# Substitutions in a minibinder against a CheW-like protein

Target, a CheW-like domain-containing protein from Magnetospirillum gryphiswaldense: MDLTGHGVRMVRFSAGGHAFAVEARHVRAMLTTAPEQARQAEDLLGLALLPGPRRWLVMEADGVPHCIEVAEPVRLQVIDAQDIHLPPPLLAARLTLPALIAIAFDHQGPVLVLDPLSLLVR

Starting binder, 88 residues: MEPLEEFLRILEEVFEELLREAPDYPSPEEREEFYQEVKKFIRAAVKTLFSLADFKSYEDFKAFVDELRNLLFPAFIPRLRRRRRRRR

Here is the predicted structure of the unmutated complex.
Amino acid sequence: MDLTGHGVRMVRFSAGGHAFAVEARHVRAMLTTAPEQARQAEDLLGLALLPGPRRWLVMEADGVPHCIEVAEPVRLQVIDAQDIHLPPPLLAARLTLPALIAIAFDHQGPVLVLDPLSLLVR
Amino acid sequence: MEPLEEFLRILEEVFEELLREAPDYPSPEEREEFYQEVKKFIRAAVKTLFSLADFKSYEDFKAFVDELRNLLFPAFIPRLRRRRRRRR
């Protein structure tokens, strides 16, 4: 993740009622029509699936594209680097989220930043 | 577990500490807006992070709350700085 003192371009999405993000450079496409095969973000994150509209993201990890089904809303968003924080050790341990690399904050609350390689290559 | 009581105590401590760190004492109106912004920020953070946390004991919960407090204080300072710029 790039924290060089300027805004970081993120694709923000929902899963299990929580806000997540990945750096936009890892997202090749944001789809409105379900692809043939997709992995649910909730399954990957150990979260409950909630009712609501779905979207699909094509994320690239280690050169391989993966289709990930997520919940709305989905948007491209720039988050100031000063709003992005490394998770403190106890929080990281107790949140038990795979692939968590940072906690960002926007006007709506925390956005949980994930590393696609750690999330998808398991 | 008594998570609500510990949370409310930490919330009040964070708010008071942020007030002491605020640049210049704001007008009563600015102070109220600041309080509501802090409250909204902490409520959102607690709602998300507590719903995702897995506690093993009351001591574990208390340590988590302390660490969350230490995260929330510096996380709010950039938002306070941006708020002051918008008011110019």

The binder's second and third helices cover a largely hydrophobic site that includes target Pro88, Leu90, Leu91, Leu95, Phe105 and Pro110. Target Arg94, Asp80 and Asp83 offer charged partners.

All structures and binding changes here are computational predictions, not observations. Each mutant is built on and compared with the reference, the best design so far, and its substitutions carry forward only if it becomes the new reference.

## 1. p.Leu52Ala and p.Leu68Met

Binder Leu52 rests on target His18, and binder Leu68 grazes target Leu91. With these substitutions, predicted binding comes out much weaker than for the reference. No reliable pose emerges, but alanine may be too short to reach the histidine.

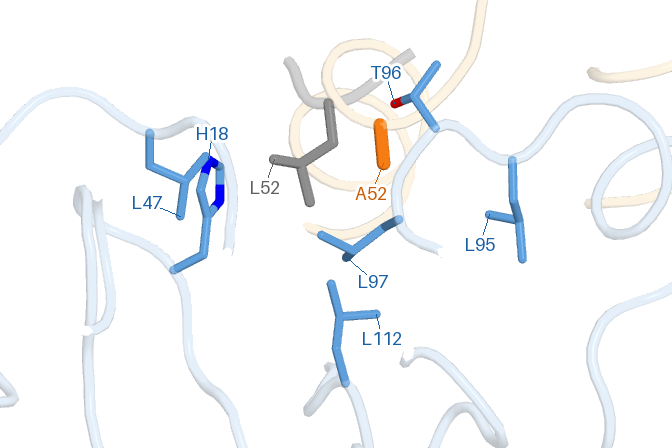
Binder p.Leu52Ala, old side chain gray and new orange, with target residues including His18 and Leu97 in blue. Only one of the repeated predictions is pictured each time, with dashes for its possible hydrogen bonds; the discussion ignores those that don't recur across predictions.

## 2. p.Glu67Tyr and p.Leu71His

Binder Glu67 hydrogen-bonds to the backbone of target Leu90 and Leu91, while binder Leu71 lies against target His85, Pro88 and Phe105. If both were replaced this way, binding would be expected to suffer severely. The pose is uncertain. Tyrosine probably cannot reproduce the carboxylate's bonds, and histidine adds polarity to a hydrophobic contact.

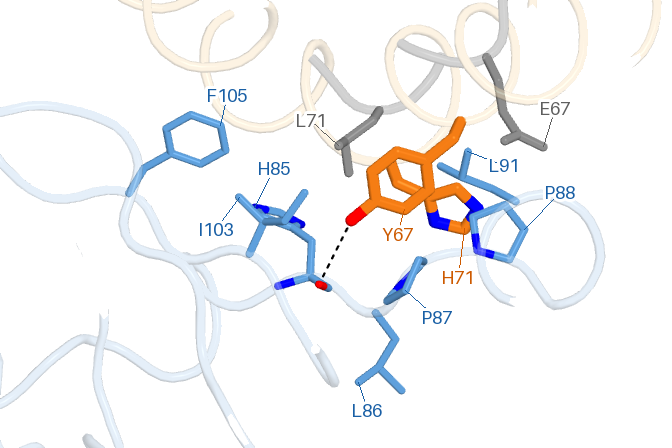
Binder p.Glu67Tyr and p.Leu71His with target His85, Pro88, Leu91 and Phe105.

## 3. p.Phe41Leu and p.Ala45Glu

Binder Phe41 leans on target Phe105, and binder Ala45 brushes target Phe105 and Pro110. All told, this mutant is predicted to bind far more weakly. It has no dependable pose. Losing a ring or placing charge beside nonpolar residues could be responsible.

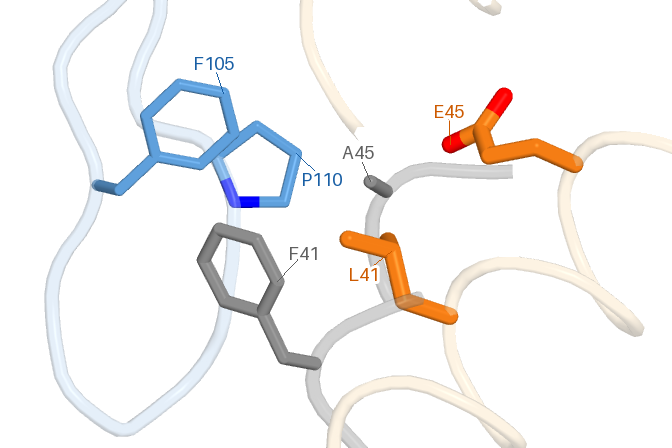
Binder p.Phe41Leu and p.Ala45Glu, overlaid on the reference pose, with target Phe105 and Pro110.

## 4. p.Lys40Glu and p.Asp54Thr

Binder Lys40, in helix 2, has no lasting target contact, while loop residue Asp54 pairs its backbone with that of target Arg94. With these substitutions, the modelled complex seems much more tightly bound, and this mutant becomes the reference.

Glu40 likewise finds no steady partner, Thr54 keeps the backbone hydrogen bond, and binder Phe64 gains contact with target Leu95. These small shifts do not explain so large a gain, and neither substitution can be credited alone.

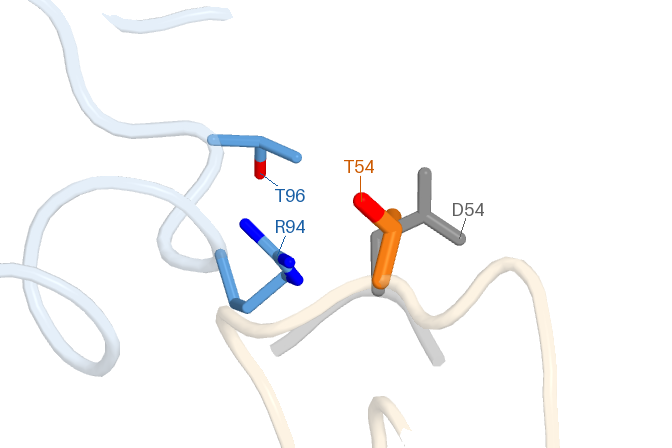
Binder p.Asp54Thr with target Arg94 and Thr96.

## 5. p.Pro74Asp and p.Arg79Tyr

In helix 3, binder Pro74 skims target His85, and binder Arg79 hydrogen-bonds to the backbone of target Asp106. For this pair, predicted binding goes down sharply. Asp74 remains marginal, Tyr79 lies against target His107, and binder Pro78 leaves target Gln82. The new ring contact may not repay the lost bond and packing.

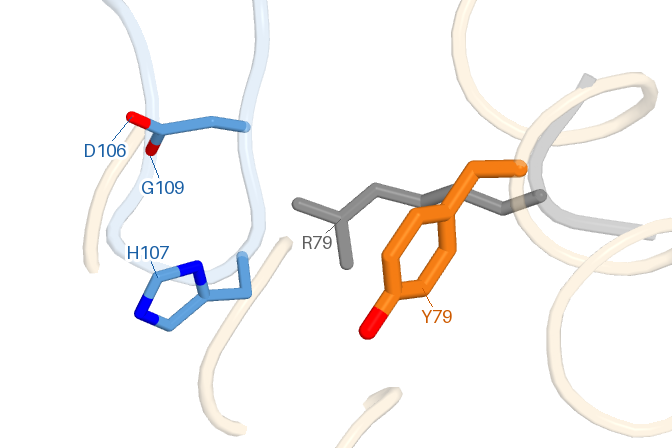
Binder p.Arg79Tyr with target Asp106, His107 and Gly109.

## 6. p.Asp60Leu and p.Pro78Ala

Binder Asp60 forms a salt bridge with target Arg94, and binder Pro78 meets target Gln82. This mutant is computed to bind far less tightly than the reference. Its placement is unresolved, but leucine's inability to pair with arginine is a plausible cause.

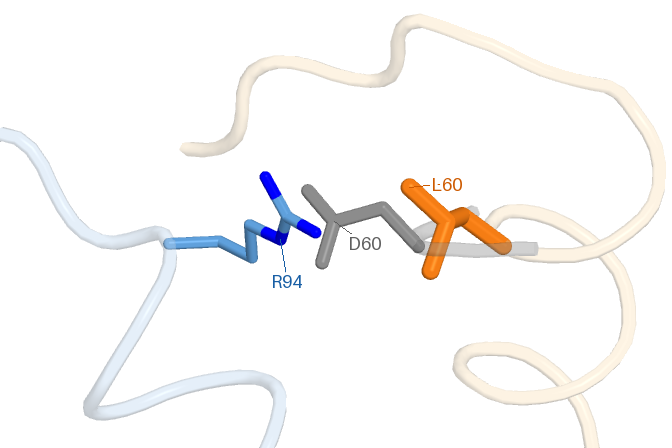
Binder p.Asp60Leu with target Arg94.

## 7. p.Leu68Val and p.Arg82Leu

In the current reference, binder Leu68 presses on target Leu91, and binder Arg82 forms a salt bridge with target Asp83. With these substitutions, predicted binding comes out much weaker. No pose is trustworthy. Valine's shorter reach and the missing charge may both contribute.

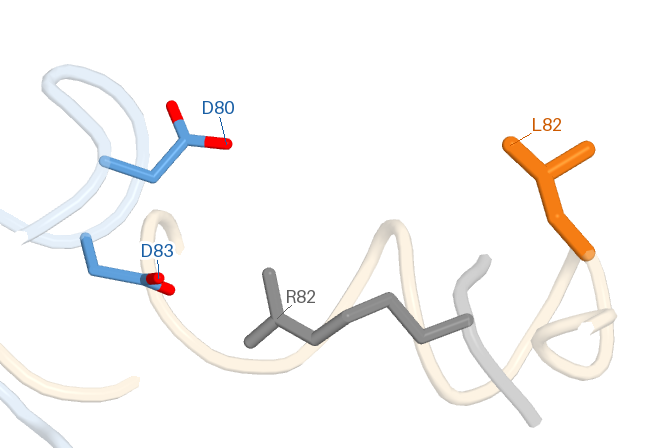
Binder p.Arg82Leu, overlaid on the reference pose, with target Asp80 and Asp83.

## 8. p.Leu52Ile and p.Ala53Glu

Binder Leu52 now contacts target His18 and Leu97, and its backbone hydrogen-bonds to target Thr96. Binder Ala53 grazes target Arg94 and Leu95. If these substitutions were made, binding would be expected to fall steeply. The complex is poorly defined. Isoleucine's branching near the backbone, or the added charge, might disturb the turn out of helix 2.

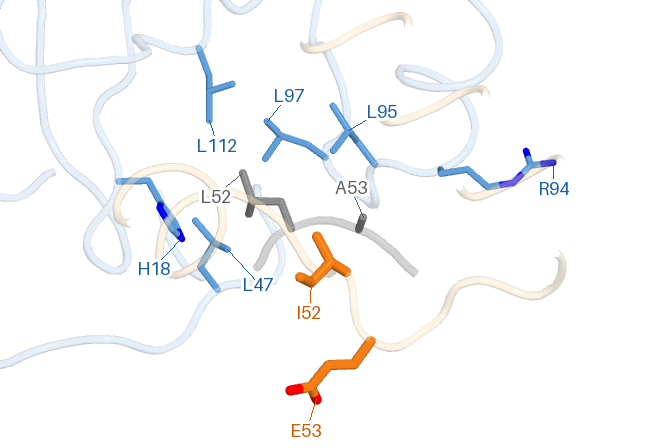
Binder p.Leu52Ile and p.Ala53Glu, overlaid on the reference pose, with target His18, Arg94 and Leu97.

## 9. p.Leu68Trp and p.Leu72Tyr

Binder Leu68 and Leu72 sit against target Leu91 and Phe105, respectively. All told, the mutant is predicted to bind far more weakly. No convincing arrangement appears, perhaps because the larger rings crowd this face of helix 3.

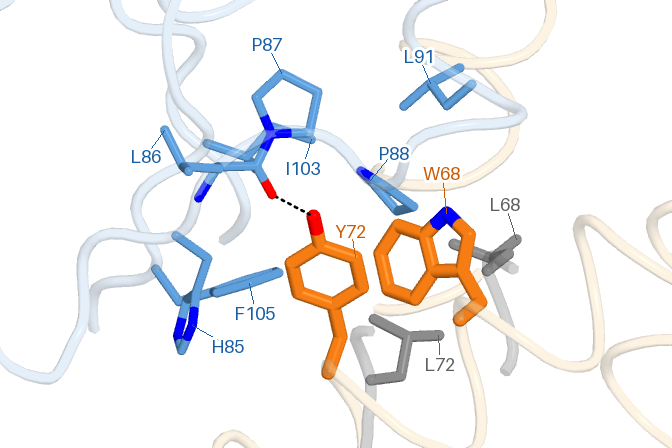
Binder p.Leu68Trp and p.Leu72Tyr with target Pro88, Leu91 and Phe105.

## 10. p.Ala53Asn and p.Phe64Val

Binder Ala53 lightly touches target Arg94 and Leu95, while binder Phe64 covers both and target Leu91. With these substitutions, the modelled complex seems much more loosely bound. The pose is unreliable, but valine probably leaves much of the ring's space empty.

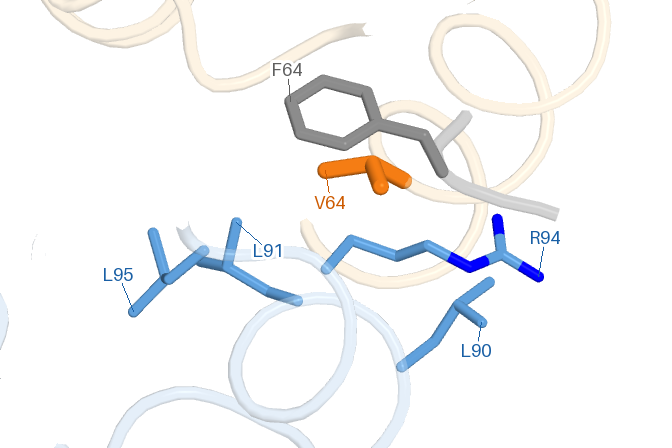
Binder p.Phe64Val with target Leu90, Leu91, Arg94 and Leu95.

## 11. p.Phe41Pro and p.Leu71Tyr

Binder Phe41 and Leu71 both contact target Phe105, and the leucine also meets target His85 and Pro88. Here, predicted binding goes down.

Pro41 touches target His107. Tyr71 hydrogen-bonds to the backbone of target His85 and spreads onto target Leu86, Pro87, Leu91 and Ile103. However, binder Ser51 and Glu67 lose hydrogen bonds to target His18 and Leu90, respectively. Those losses, or proline straining helix 2, may outweigh the broader packing.

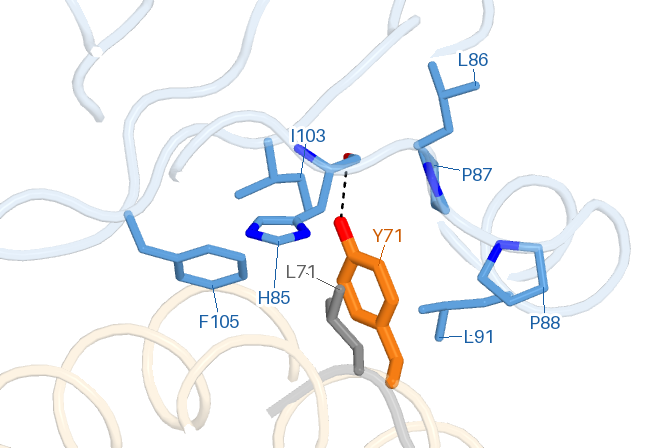
Binder p.Leu71Tyr with target His85, Pro88, Ile103 and Phe105.

## 12. p.Phe41Leu and p.Leu68Tyr

Binder Phe41 rests on target Phe105, and binder Leu68 on target Leu91. This mutant is computed to bind far less tightly than the reference, and it has no clear pose. Sharing p.Phe41Leu with mutant 3 suggests that the ring matters, though neither mutant isolates it.

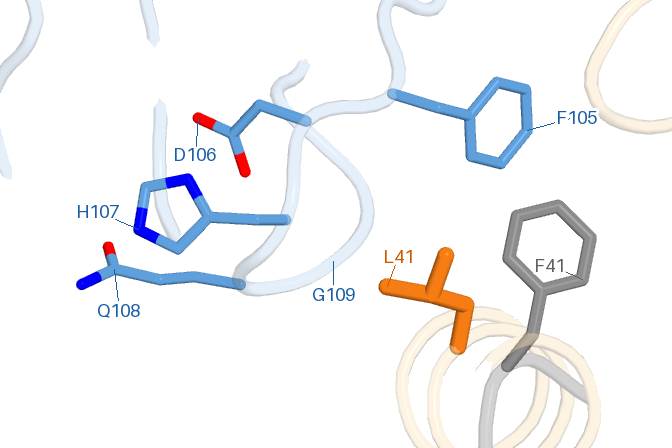
Binder p.Phe41Leu with target Phe105, His107 and Gly109.

## 13. p.Asp60Asn and p.Glu67Gln

Binder Asp60 pairs with target Arg94, and binder Glu67 bonds to the backbone of target Leu90 and Leu91. With both acids turned into amides, predicted binding comes out weaker. The binder shifts pose, bringing Asn60 to target Gly109 and Gln67 to target His18. Since size hardly changes, one or both charges probably help set the original orientation.

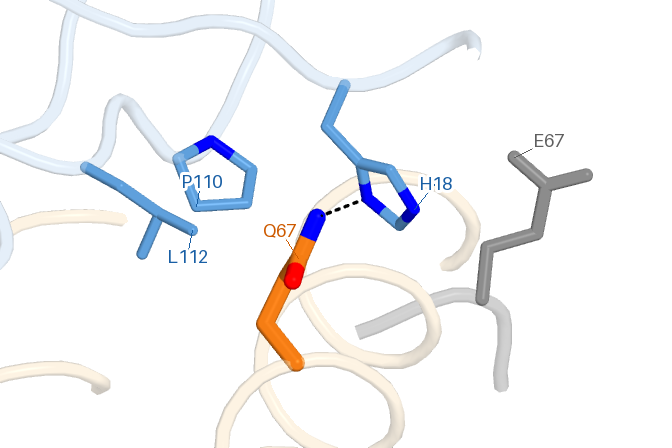
Binder p.Glu67Gln, with the old binder overlaid on the new pose, beside target His18, Pro110 and Leu112.

## 14. p.Leu52Met and p.Leu72Met

Binder Leu52 lies against target His18 and Leu97, and binder Leu72 against target Phe105. If both became methionine, binding would be expected to weaken greatly. Met52 keeps its contacts and adds target Phe20 and Leu112. Met72, however, scarcely reaches target Phe105, and binder Leu68 loses target Leu91, so looser packing along helix 3 may dominate.

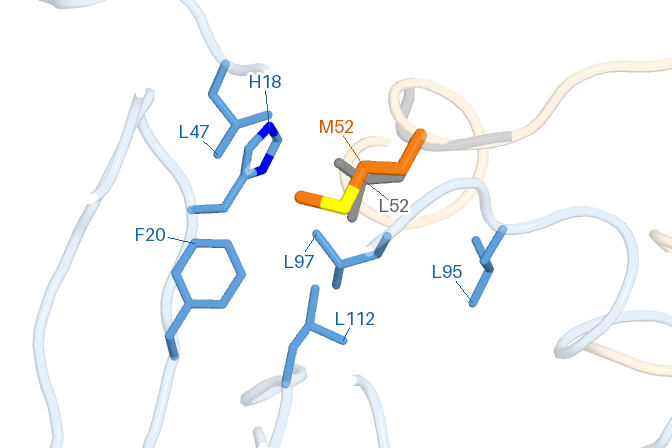
Binder p.Leu52Met with target His18, Phe20, Leu97 and Leu112.

## 15. p.Ala53Lys and p.Leu72Ile

Binder Ala53 brushes target Arg94 and Leu95, while binder Leu72 meets target Phe105. All told, this mutant is predicted to bind far more weakly. It cannot be placed with confidence. Lysine might repel the arginine, and isoleucine might fit the ring poorly.

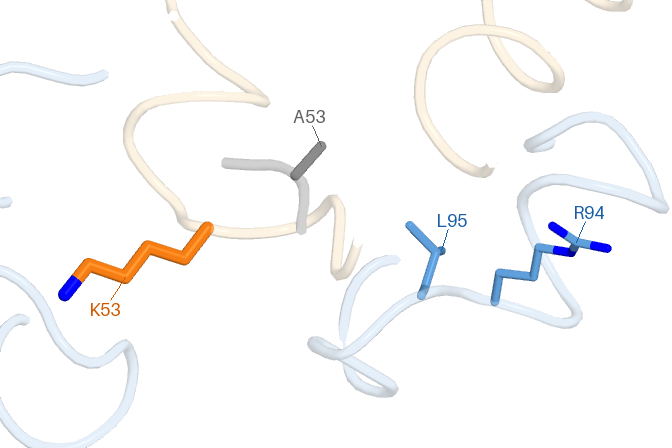
Binder p.Ala53Lys with target Arg94 and Leu95.

## 16. p.Phe64Met and p.Arg79Thr

Binder Phe64 covers target Leu91, Arg94 and Leu95, and binder Arg79 bonds to the backbone of target Asp106. With these substitutions, the modelled complex seems much more loosely bound. Met64 trades both leucines for target Leu90, and Thr79 only grazes target Asp83. Binder Leu49 and Ser51 also lose their partners, suggesting that the loosening spreads to helix 2.

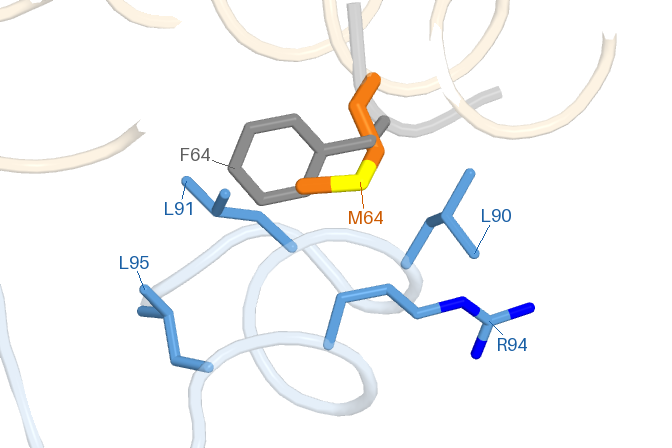
Binder p.Phe64Met with target Leu90, Leu91, Arg94 and Leu95.

## 17. p.Phe64Trp and p.Pro74Glu

Binder Phe64 sits on target Leu91, Arg94 and Leu95, and binder Pro74 skims target His85. For this pair, predicted binding goes up, and the mutant becomes the reference.

Trp64 contacts target Leu90, Leu91 and Arg94 and hydrogen-bonds to the Leu91 backbone. Glu74 stays marginal, and binder Lys56 meets target Arg94 despite their like charges. The indole's hydrogen bond is a plausible benefit, though removing a helical proline may also help.

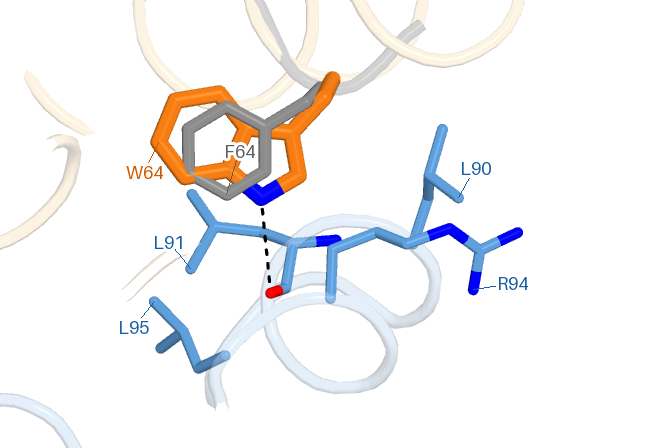
Binder p.Phe64Trp with target Leu90, Leu91, Arg94 and Leu95.

## Final design and target preferences

Mutant 17 is the best design, carrying p.Lys40Glu, p.Asp54Thr, p.Phe64Trp and p.Pro74Glu. Its interface is confidently modelled, and its predicted binding is far stronger than the starting binder's.

Final sequence: MEPLEEFLRILEEVFEELLREAPDYPSPEEREEFYQEVKEFIRAAVKTLFSLATFKSYEDFKAWVDELRNLLFEAFIPRLRRRRRRRR

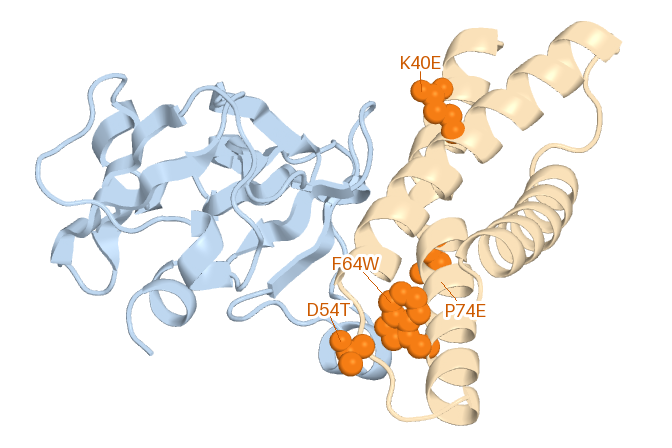
The final complex, target pale blue and binder pale orange, with side chains that differ from the start as orange spheres.

Because substitutions come in pairs, single-position preferences are inferences. The predictions favor a large aromatic at binder position 64, with tryptophan able to bond to the backbone of target Leu91. They also favor keeping binder Phe41, Leu71 and Leu72 around target Phe105, binder Leu68 on target Leu91, and binder Leu52 by target His18.

Around this core, they favor acids at binder positions 60 and 67, arginine at 82, and backbone bonds from 52 and 54 to target Thr96 and Arg94. Binder Arg79 may be worth keeping, although its bond is not among the final contacts. The predictions argue against neutralizing the charged anchors, shrinking the aromatics, reshaping the core leucines, or putting larger polar residues at binder positions 45 and 53.